Q: What is the target, and where does the binder sit?

A: It is a THAP4-like heme-binding beta-barrel domain-containing protein. The site lies mostly on beta strands, where serine, threonine, alanine and glycine mix with a few lysines and arginines. All structures and outcomes here are computed predictions, not measurements.

Q: The target sequence is: MNAFLKVLGAGLMFQAAALGASPASAGEAELALLSSYIGNWQGQGALVGGDKNEPFRCRLAVAKGNQTKVTYTGRCSLVSANLSISGTIAFNDNAKQYEAAMSSNAGFTGLAIGKLQGQKITFDLREQQRDRSGSDVRIGSQILLVDGKITVNFEVEFNNSGDVLHASVPFAR

The starting 79-residue minibinder is: GLLERARALRDELRERGLPPAEIGEAVLAFIREQSPRGITPRQYRIRQQQNRDMNPEQQKEFIDMLLEIAEQIEEAEAQ

Folding the sequences together gives this model.
Amino acid sequence: MNAFLKVLGAGLMFQAAALGASPASAGEAELALLSSYIGNWQGQGALVGGDKNEPFRCRLAVAKGNQTKVTYTGRCSLVSANLSISGTIAFNDNAKQYEAAMSSNAGFTGLAIGKLQGQKITFDLREQQRDRSGSDVRIGSQILLVDGKITVNFEVEFNNSGDVLHASVPFAR
Amino acid sequence: GLLERARALRDELRERGLPPAEIGEAVLAFIREQSPRGITPRQYRIRQQQNRDMNPEQQKEFIDMLLEIAEQIEEAEAQ
């Protein structure tokens, strides 16, 4: 007469290990990574691919913006021109991706998706078309946030000649 | 020209003590109104939101960029 070799629920045994990790709020780690780049940055480079290499110097201010965004403003001084850039970067918690709004005085204005790979964030903006200067120039931009360093890559294609100029600007603070 | 008028607006509003956020909004709207072909509706919305997202120190630099945009528009329209 032993019809009751019932397995006592070992359900309490399955709850033995909260590993001491609290669940992070969604987006907190991604915002913290982005915010680690806040600061005043300086860089220099050269615009190459034309008749002469044109050296330039840049500054880039990255700051906390409104509503948990990170904002930036930057300026590069070339021999014959100034390039101004600005933008905002947020982590879109619903889409699980970084998003940047970018603007410049050189005609490109657009939105870019930031890809996270490990601790590396990469933005590409290549489809912004310019038509405000009266000449057709295609501009591509890439922003790399890697290992506490900022690199901005530019590519400029002149419609008339088909020449492609490019620059890479490593920033330090 | 457009640059001179946009600069005059910035300077007037600064003398009146408006905060940089309001100056940026007004200068951007002025440039769009004076040269509607110089700034597309999408560019306007993006730049408007950028100005709102920035802190005051960055808004001052953003206004300087808006004046540079006004200069580029003026040069393009003079061709």
């Amino acid at each position: 007469m032993n019809a009751f070799l019932k397995v006592l629920g070992a359900g309490l045994m399955f709850q033995a290990a909260a590993l001491g990790a609290s669940p992070a709020s969604a987006g907190e780690a991604e915002l913290a990574l982005l915010s680690s780049y806040i600061g005043n940055w300086q860089g220099q480079g050269a615009l190459v691919g034309g008749d002469k290499n044109e050296p330039f110097r840049c500054r880039l201010a990255v700051a906390k913006g409104n509503q948990t965004k990170v904002t930036y403003t930057g300026r590069c001084s070339l021999v014959s021109a100034n390039l101004s850039i600005s933008g905002t970067i947020a982590f879109n918690d619903n889409a699980k991706q970084y998003e940047a709004a970018m603007s410049s005085n050189a005609g490109f204005t657009g939105l870019a998706i930031g890809k996270l790979q490990g601790q590396k964030i990469t933005f590409d903006l290549r489809e912004q078309q310019r038509d405000r200067s009266g000449s057709d120039v295609r501009i591509g931009s890439q922003i790399l946030l890697v290992d506490g360093k900022i690199t901005v890559n530019f590519e400029v294609e002149f419609n008339n000649s088909g020449d492609v100029l490019h620059a890479s600007v490593p920033f330090a603070r | 020209g457009l640059l001179e008028r946009a600069r005059a607006l910035r300077d007037e509003l600064r003398e009146r003590g408006l905060p940089p956020a309001e100056i940026g909004e007004a200068v951007l709207a002025f440039i769009r109104e004076q040269s509607p072909r110089g700034i597309t509706p999408r560019q306007y919305r993006i730049r408007q939101q950028q100005n709102r997202d920035m802190n005051p120190e960055q808004q001052k630099e953003f206004i300087d960029m808006l004046l540079e945009i006004a200069e580029q528009i003026e040069e393009a329209e003079a061709q």

The first step is R52L/A76Y. The backbone of binder Arg52 hydrogen-bonds to target Asn66, and Ala76 grazes target Arg132. What happens?

A: Predicted binding is weaker, so the starting design stays. Leu52 keeps the backbone bond and Tyr76 finds no lasting partner. The contacts don't explain the loss.

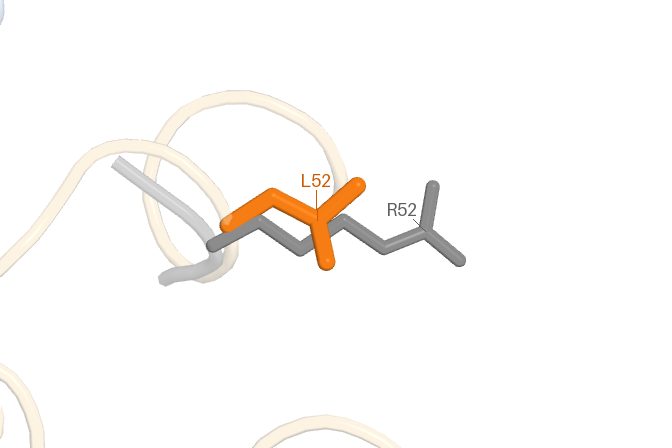
R52L, with the old side chain gray and the new one orange; target residues, blue in close-ups, are too distant to appear here. Only one of the repeated predictions is pictured each time, with dashes for its possible hydrogen bonds; the text counts only contacts that most of the models share.

Q: What about M65F? Met65 rests against target Ser84, Ile85, Ser86, Ser103, Ser104 and Asn105.

A: It is a predicted loss. Phe65 keeps these neighbors except Asn105, while contacts shift elsewhere. The rigid ring may fit less easily than flexible methionine.

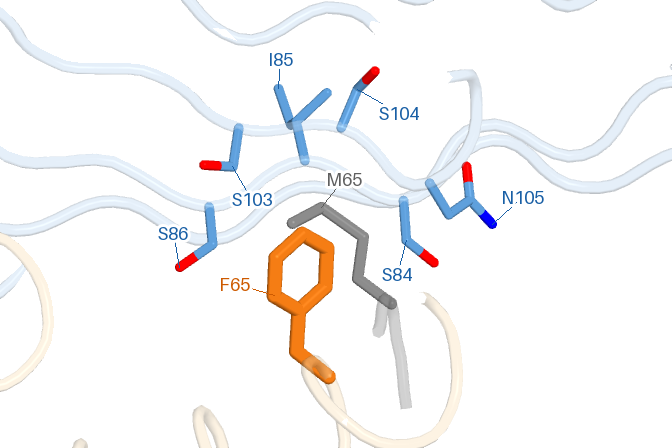
M65F beside target Ser84 to Ser86 and Ser103 to Asn105.

Q: D53E/M65T changes that methionine along with Asp53, which salt-bridges target Lys69, touches Thr88 and shares a backbone hydrogen bond with Asn66. How does it fare?

A: It is predicted to bind far worse. No reliable pose emerges, so there are no contacts to explain why, and either substitution could be responsible.

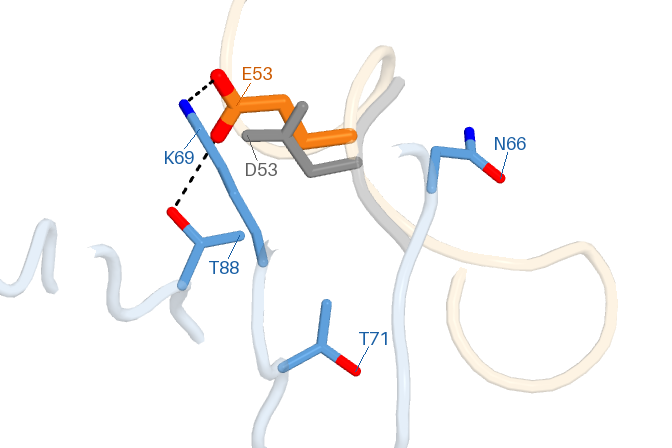
D53E near target Asn66, Lys69 and Thr88.

Q: And R47M? Arg47, in helix 3, hydrogen-bonds to target Thr109.

A: The modelled interaction gets stronger, and this becomes the running best. Met47 lies against target Ser103, although binder Gln50 loses its bond to target Ala101. An uncharged side chain may be easier to bury here.

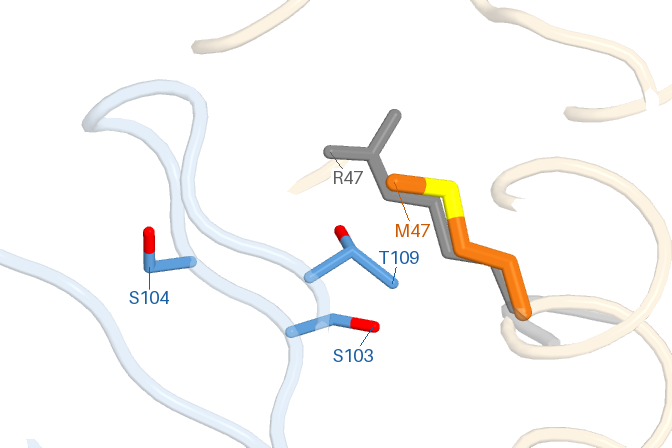
R47M with target Ser103, Ser104 and Thr109.

Q: M65L/Q72N alters helix 4, where Met65 covers the serine-rich patch and Gln72 touches target Asn105 and bonds to its backbone. The result?

A: The pair is predicted to be harmful. Asn72 keeps the bond, but Leu65 loses target Ile85 and Ser86 while reaching Asn105. Poorer packing at either position could be the cause.

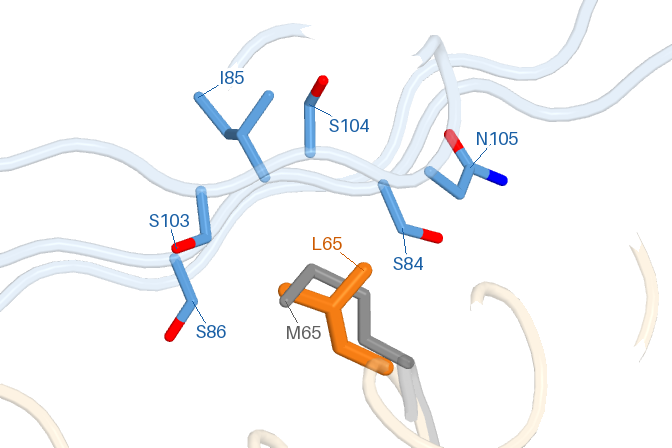
M65L against target Ser84 to Ser86 and Ser103 to Asn105.

Q: What of Q58L/E68P? Gln58 hydrogen-bonds to target Ala61 and Thr71 and touches Thr73. Glu68 salt-bridges target Arg75 and hydrogen-bonds to Ser84 and Asn105.

A: The predicted loss is large, and the binder cannot be placed with confidence. Proline probably disrupts helix 4, though its effect isn't isolated.

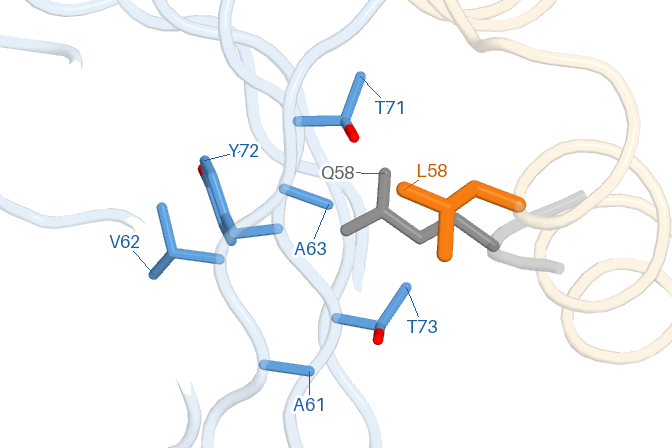
Q58L among target Ala61 to Ala63 and Thr71 to Thr73.

Q: M65R/I69A replaces Met65 on the serine-rich patch and Ile69, which touches target Asn105. What follows?

A: Predicted binding is far weaker, with no dependable pose. Burying arginine's charge may be costly, as may removing isoleucine's bulk.

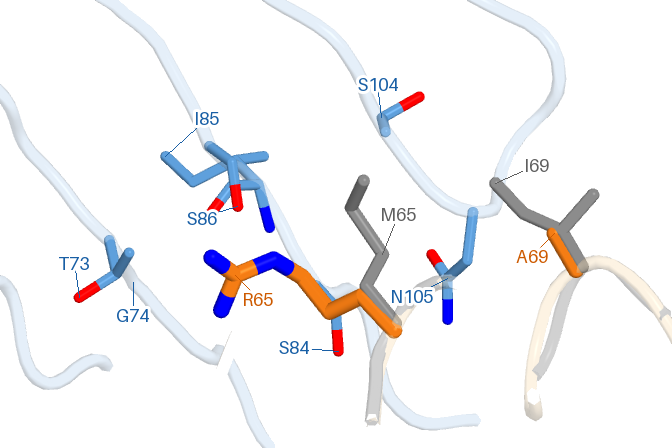
M65R/I69A laid onto the earlier pose, near target Ser84 to Ser86, Ser104 and Asn105.

Q: How about R42K/E68H? In the running best, Arg42 pairs with target Glu127, and Glu68 with target Arg75.

A: The modelled interaction gets much weaker. Lys42 has no stable contact, and His68 meets target Ser84 and Asn105 but not Arg75. Losing the salt bridges may contribute, though their effects can't be separated.

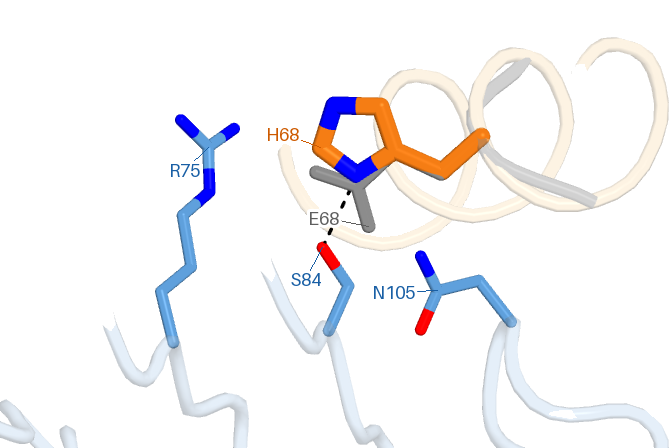
E68H with target Arg75, Ser84 and Asn105, the old binder laid onto the new pose.

Q: And Q50M/Q58M? Gln50 now touches target Gly87 and Ala101 and bonds to Ser103, while Gln58 bonds to target Ala61 and Thr71.

A: This is a predicted gain, and both join R47M in the running best. Met50 nestles against target Ser86, Ala101, Met102 and Ser103; Met58 spans target Ala61, Ala63 and Thr71 to Thr73. Nonpolar packing over these mostly small residues seems to outweigh the lost hydrogen bonds.

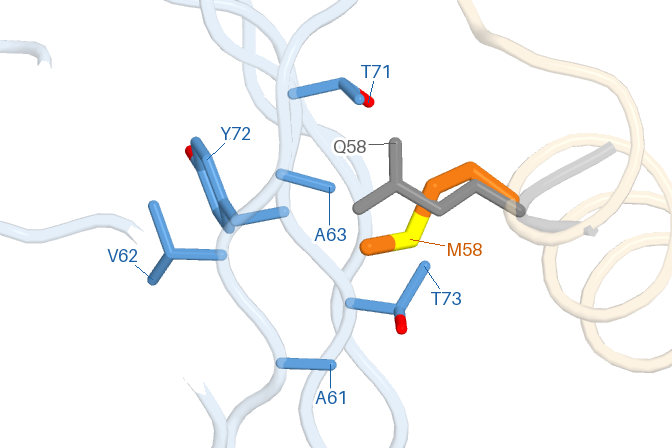
Q58M beside target Ala61 to Ala63 and Thr71 to Thr73.

Q: M58Q puts glutamine back where Met58 spans those strands. What does that do?

A: The design is predicted to bind worse, even though Gln58 recovers its hydrogen bonds. This isolates Met58 as helpful, perhaps because glutamine's bonds barely repay the cost of shedding water.

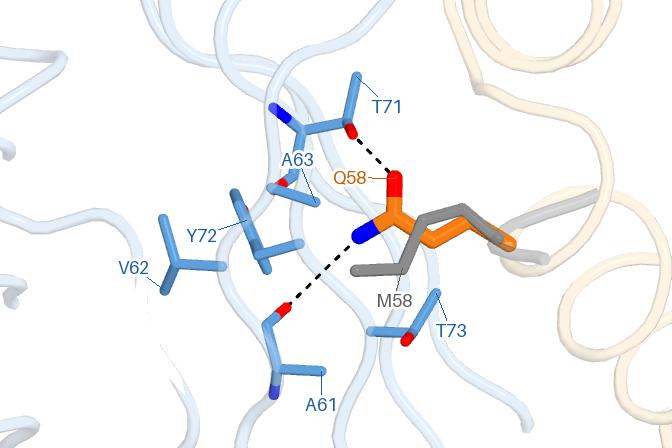
M58Q facing target Ala61 to Ala63 and Thr71 to Thr73.

Q: What about M50T/E61Y? Met50 covers target Ser86 and Ala101 to Ser103; Glu61 salt-bridges target Arg59 and touches Thr73.

A: Predicted binding is about the same, so the running best stays. Thr50 touches only target Gly87, and Tyr61 keeps Thr73 without the bridge. New packing elsewhere, including binder Phe62 on target Ser86, may compensate.

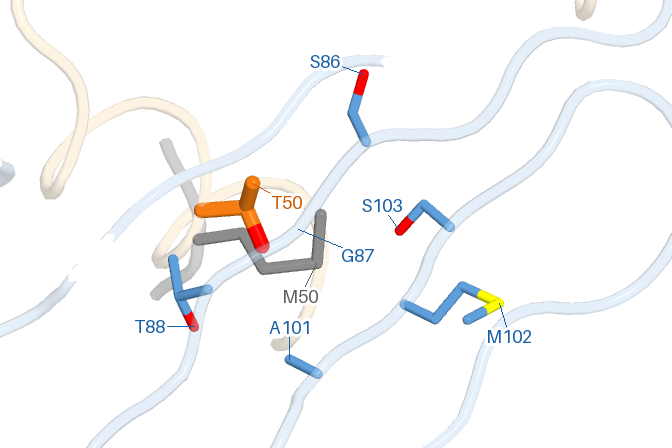
M50T near target Ser86 to Thr88 and Ala101 to Ser103.

Q: M58I/M65L swaps the methionines over target Ala61 and Thr71 and over the serine-rich patch. How does it compare?

A: It is predicted to be harmless, but isn't kept. Ile58 reaches only target Thr71 and Thr73, while Leu65 covers the whole patch this time. Leucine's fit there apparently depends on its surroundings.

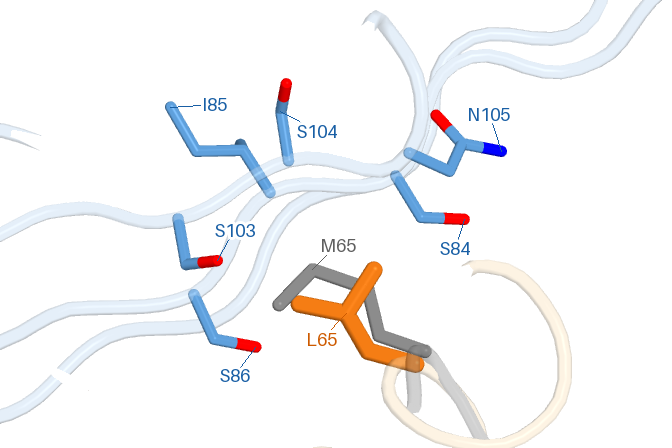
M65L with target Ser84 to Ser86 and Ser103 to Asn105.

Q: And M58L/E68W, changing Met58 on those same strands and Glu68, the partner of target Arg75?

A: The modelled interaction holds about level, and neither is adopted. Leu58 keeps methionine's neighbors except target Thr71. Trp68 lies across target Arg75, Asn82, Ser84 and Asn105, so its broad ring may make up for the salt bridge.

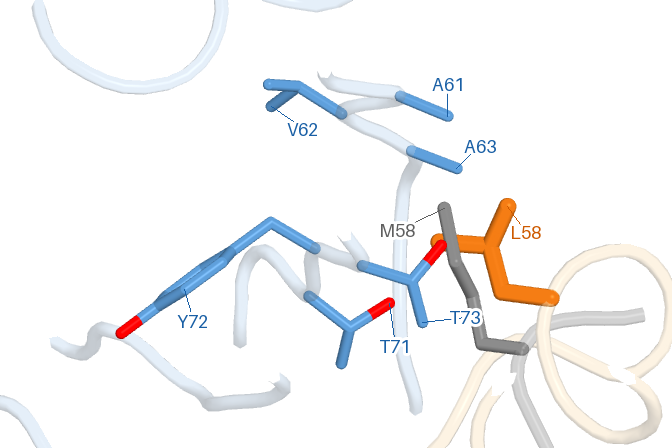
M58L against target Ala61 to Ala63 and Thr71 to Thr73.

Q: What does Q43S do? Gln43, in helix 3, leans on target Thr109.

A: There is no clear predicted gain or loss, so Gln43 stays. Ser43 keeps that contact and adds a hydrogen bond to target Asp131, perhaps worth little in competition with water.

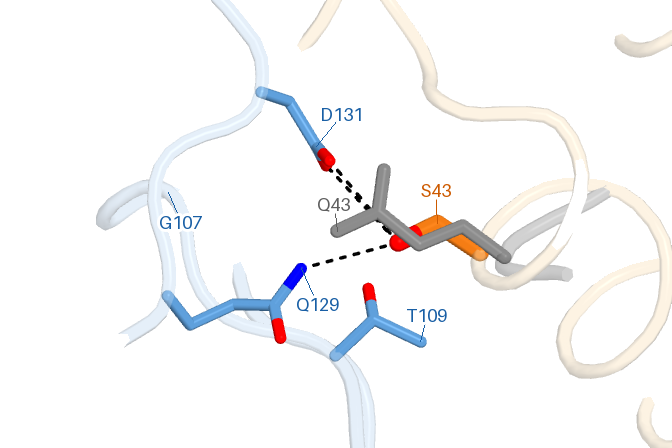
Q43S near target Thr109 and Asp131.

Q: And M50I, where Met50 meets target Ser86 and Ala101 to Ser103?

A: It is predicted to bind about as well, and Met50 remains. Ile50 keeps those neighbors and adds target Gly87, suggesting that another nonpolar shape can do the same job.

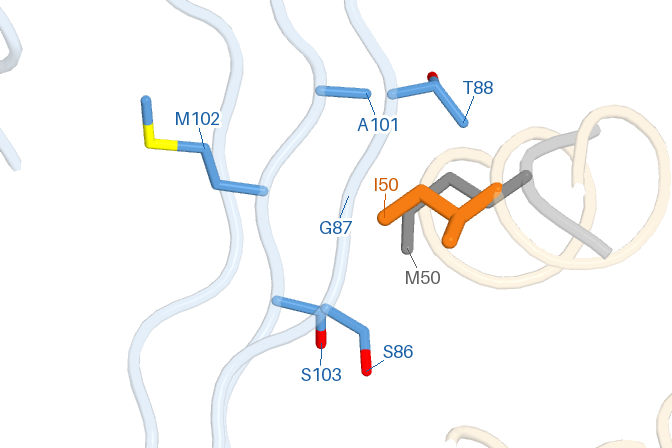
M50I among target Ser86 to Thr88 and Ala101 to Ser103.

Q: E61S/E75T changes glutamates that pair with target Arg59 and Arg132, respectively. What happens?

A: The step is predicted to be harmless, and isn't carried forward. Ser61 still touches target Thr73, while Thr75 has no persistent contact. These bridges appear dispensable.

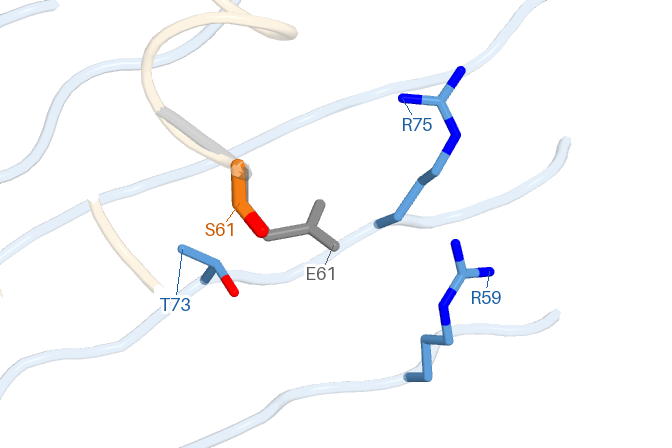
E61S beside target Arg59, Thr73 and Arg75.

Q: D53L/E68T changes the partners of target Lys69 and Arg75. How does that go?

A: It brings a large predicted loss. Leu53 keeps the backbone bond to target Asn66 and still touches Lys69, but Thr68 only brushes target Asn105. Both bridges vanish with little in their place, a likely cause, though neither is isolated.

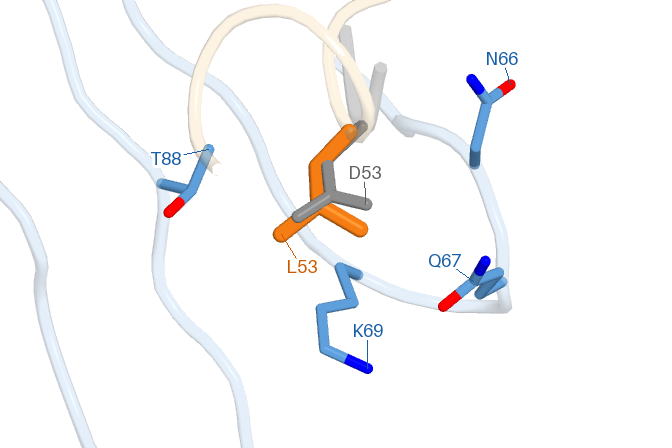
D53L with target Asn66, Lys69 and Thr88.

Q: What about E75Y, at the glutamate paired with target Arg132?

A: Predicted binding hardly changes, so Glu75 stays. Tyr75 makes no lasting contact, again suggesting that this bridge to a target loop adds little.

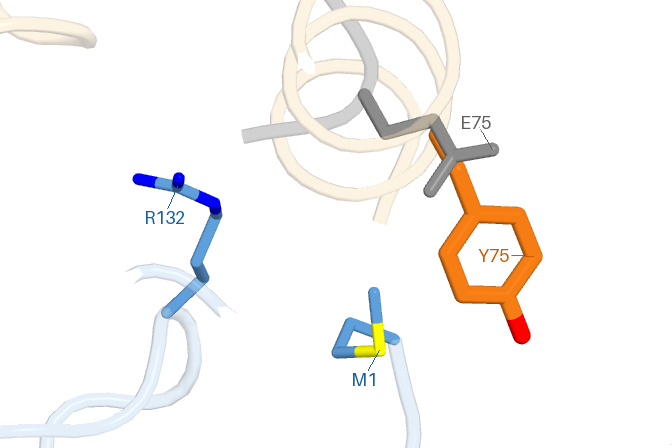
E75Y near target Met1 and Arg132.

Q: Which design is best overall?

A: The one carrying R47M/Q50M/Q58M. It is predicted to bind far better than the start, with a confidently modelled interface. Its sequence is: GLLERARALRDELRERGLPPAEIGEAVLAFIREQSPRGITPRQYRIMQQMNRDMNPEMQKEFIDMLLEIAEQIEEAEAQ

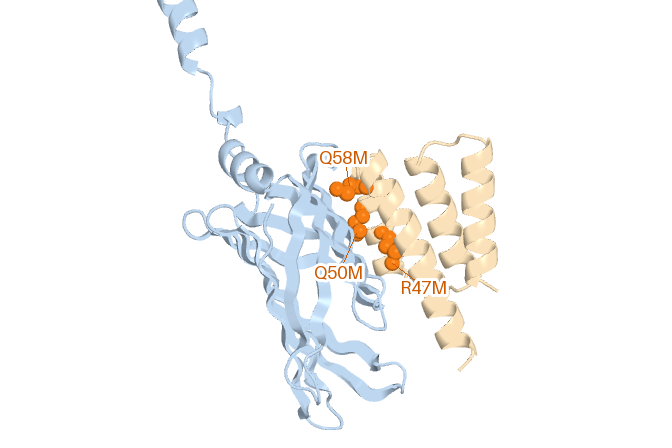
The final complex, with the target pale blue, the binder pale orange and the R47M/Q50M/Q58M side chains as orange spheres.

Q: What does this target want from a binder?

A: The predictions favor nonpolar side chains from helices 3 and 4 laid over the small residues of the target's strands. Methionine has the clearest support at binder positions 47, which ends up on target Thr109, and 58, over target Ala61 and Thr71. In paired substitutions, leucine or isoleucine also serves at 58. Position 50 accepts methionine or isoleucine, and even threonine alongside E61Y. Position 65 suits methionine, and sometimes leucine, on the serine-rich patch.

They also favor keeping binder Asp53 opposite target Lys69, and Glu68, or possibly tryptophan, opposite target Arg75, although that evidence comes only from paired substitutions. Binder positions 43, 61 and 75 look tolerant. The predictions argue against phenylalanine at 65 and glutamine at 58, and, less certainly, against arginine or threonine at 65 and proline, histidine or threonine at 68.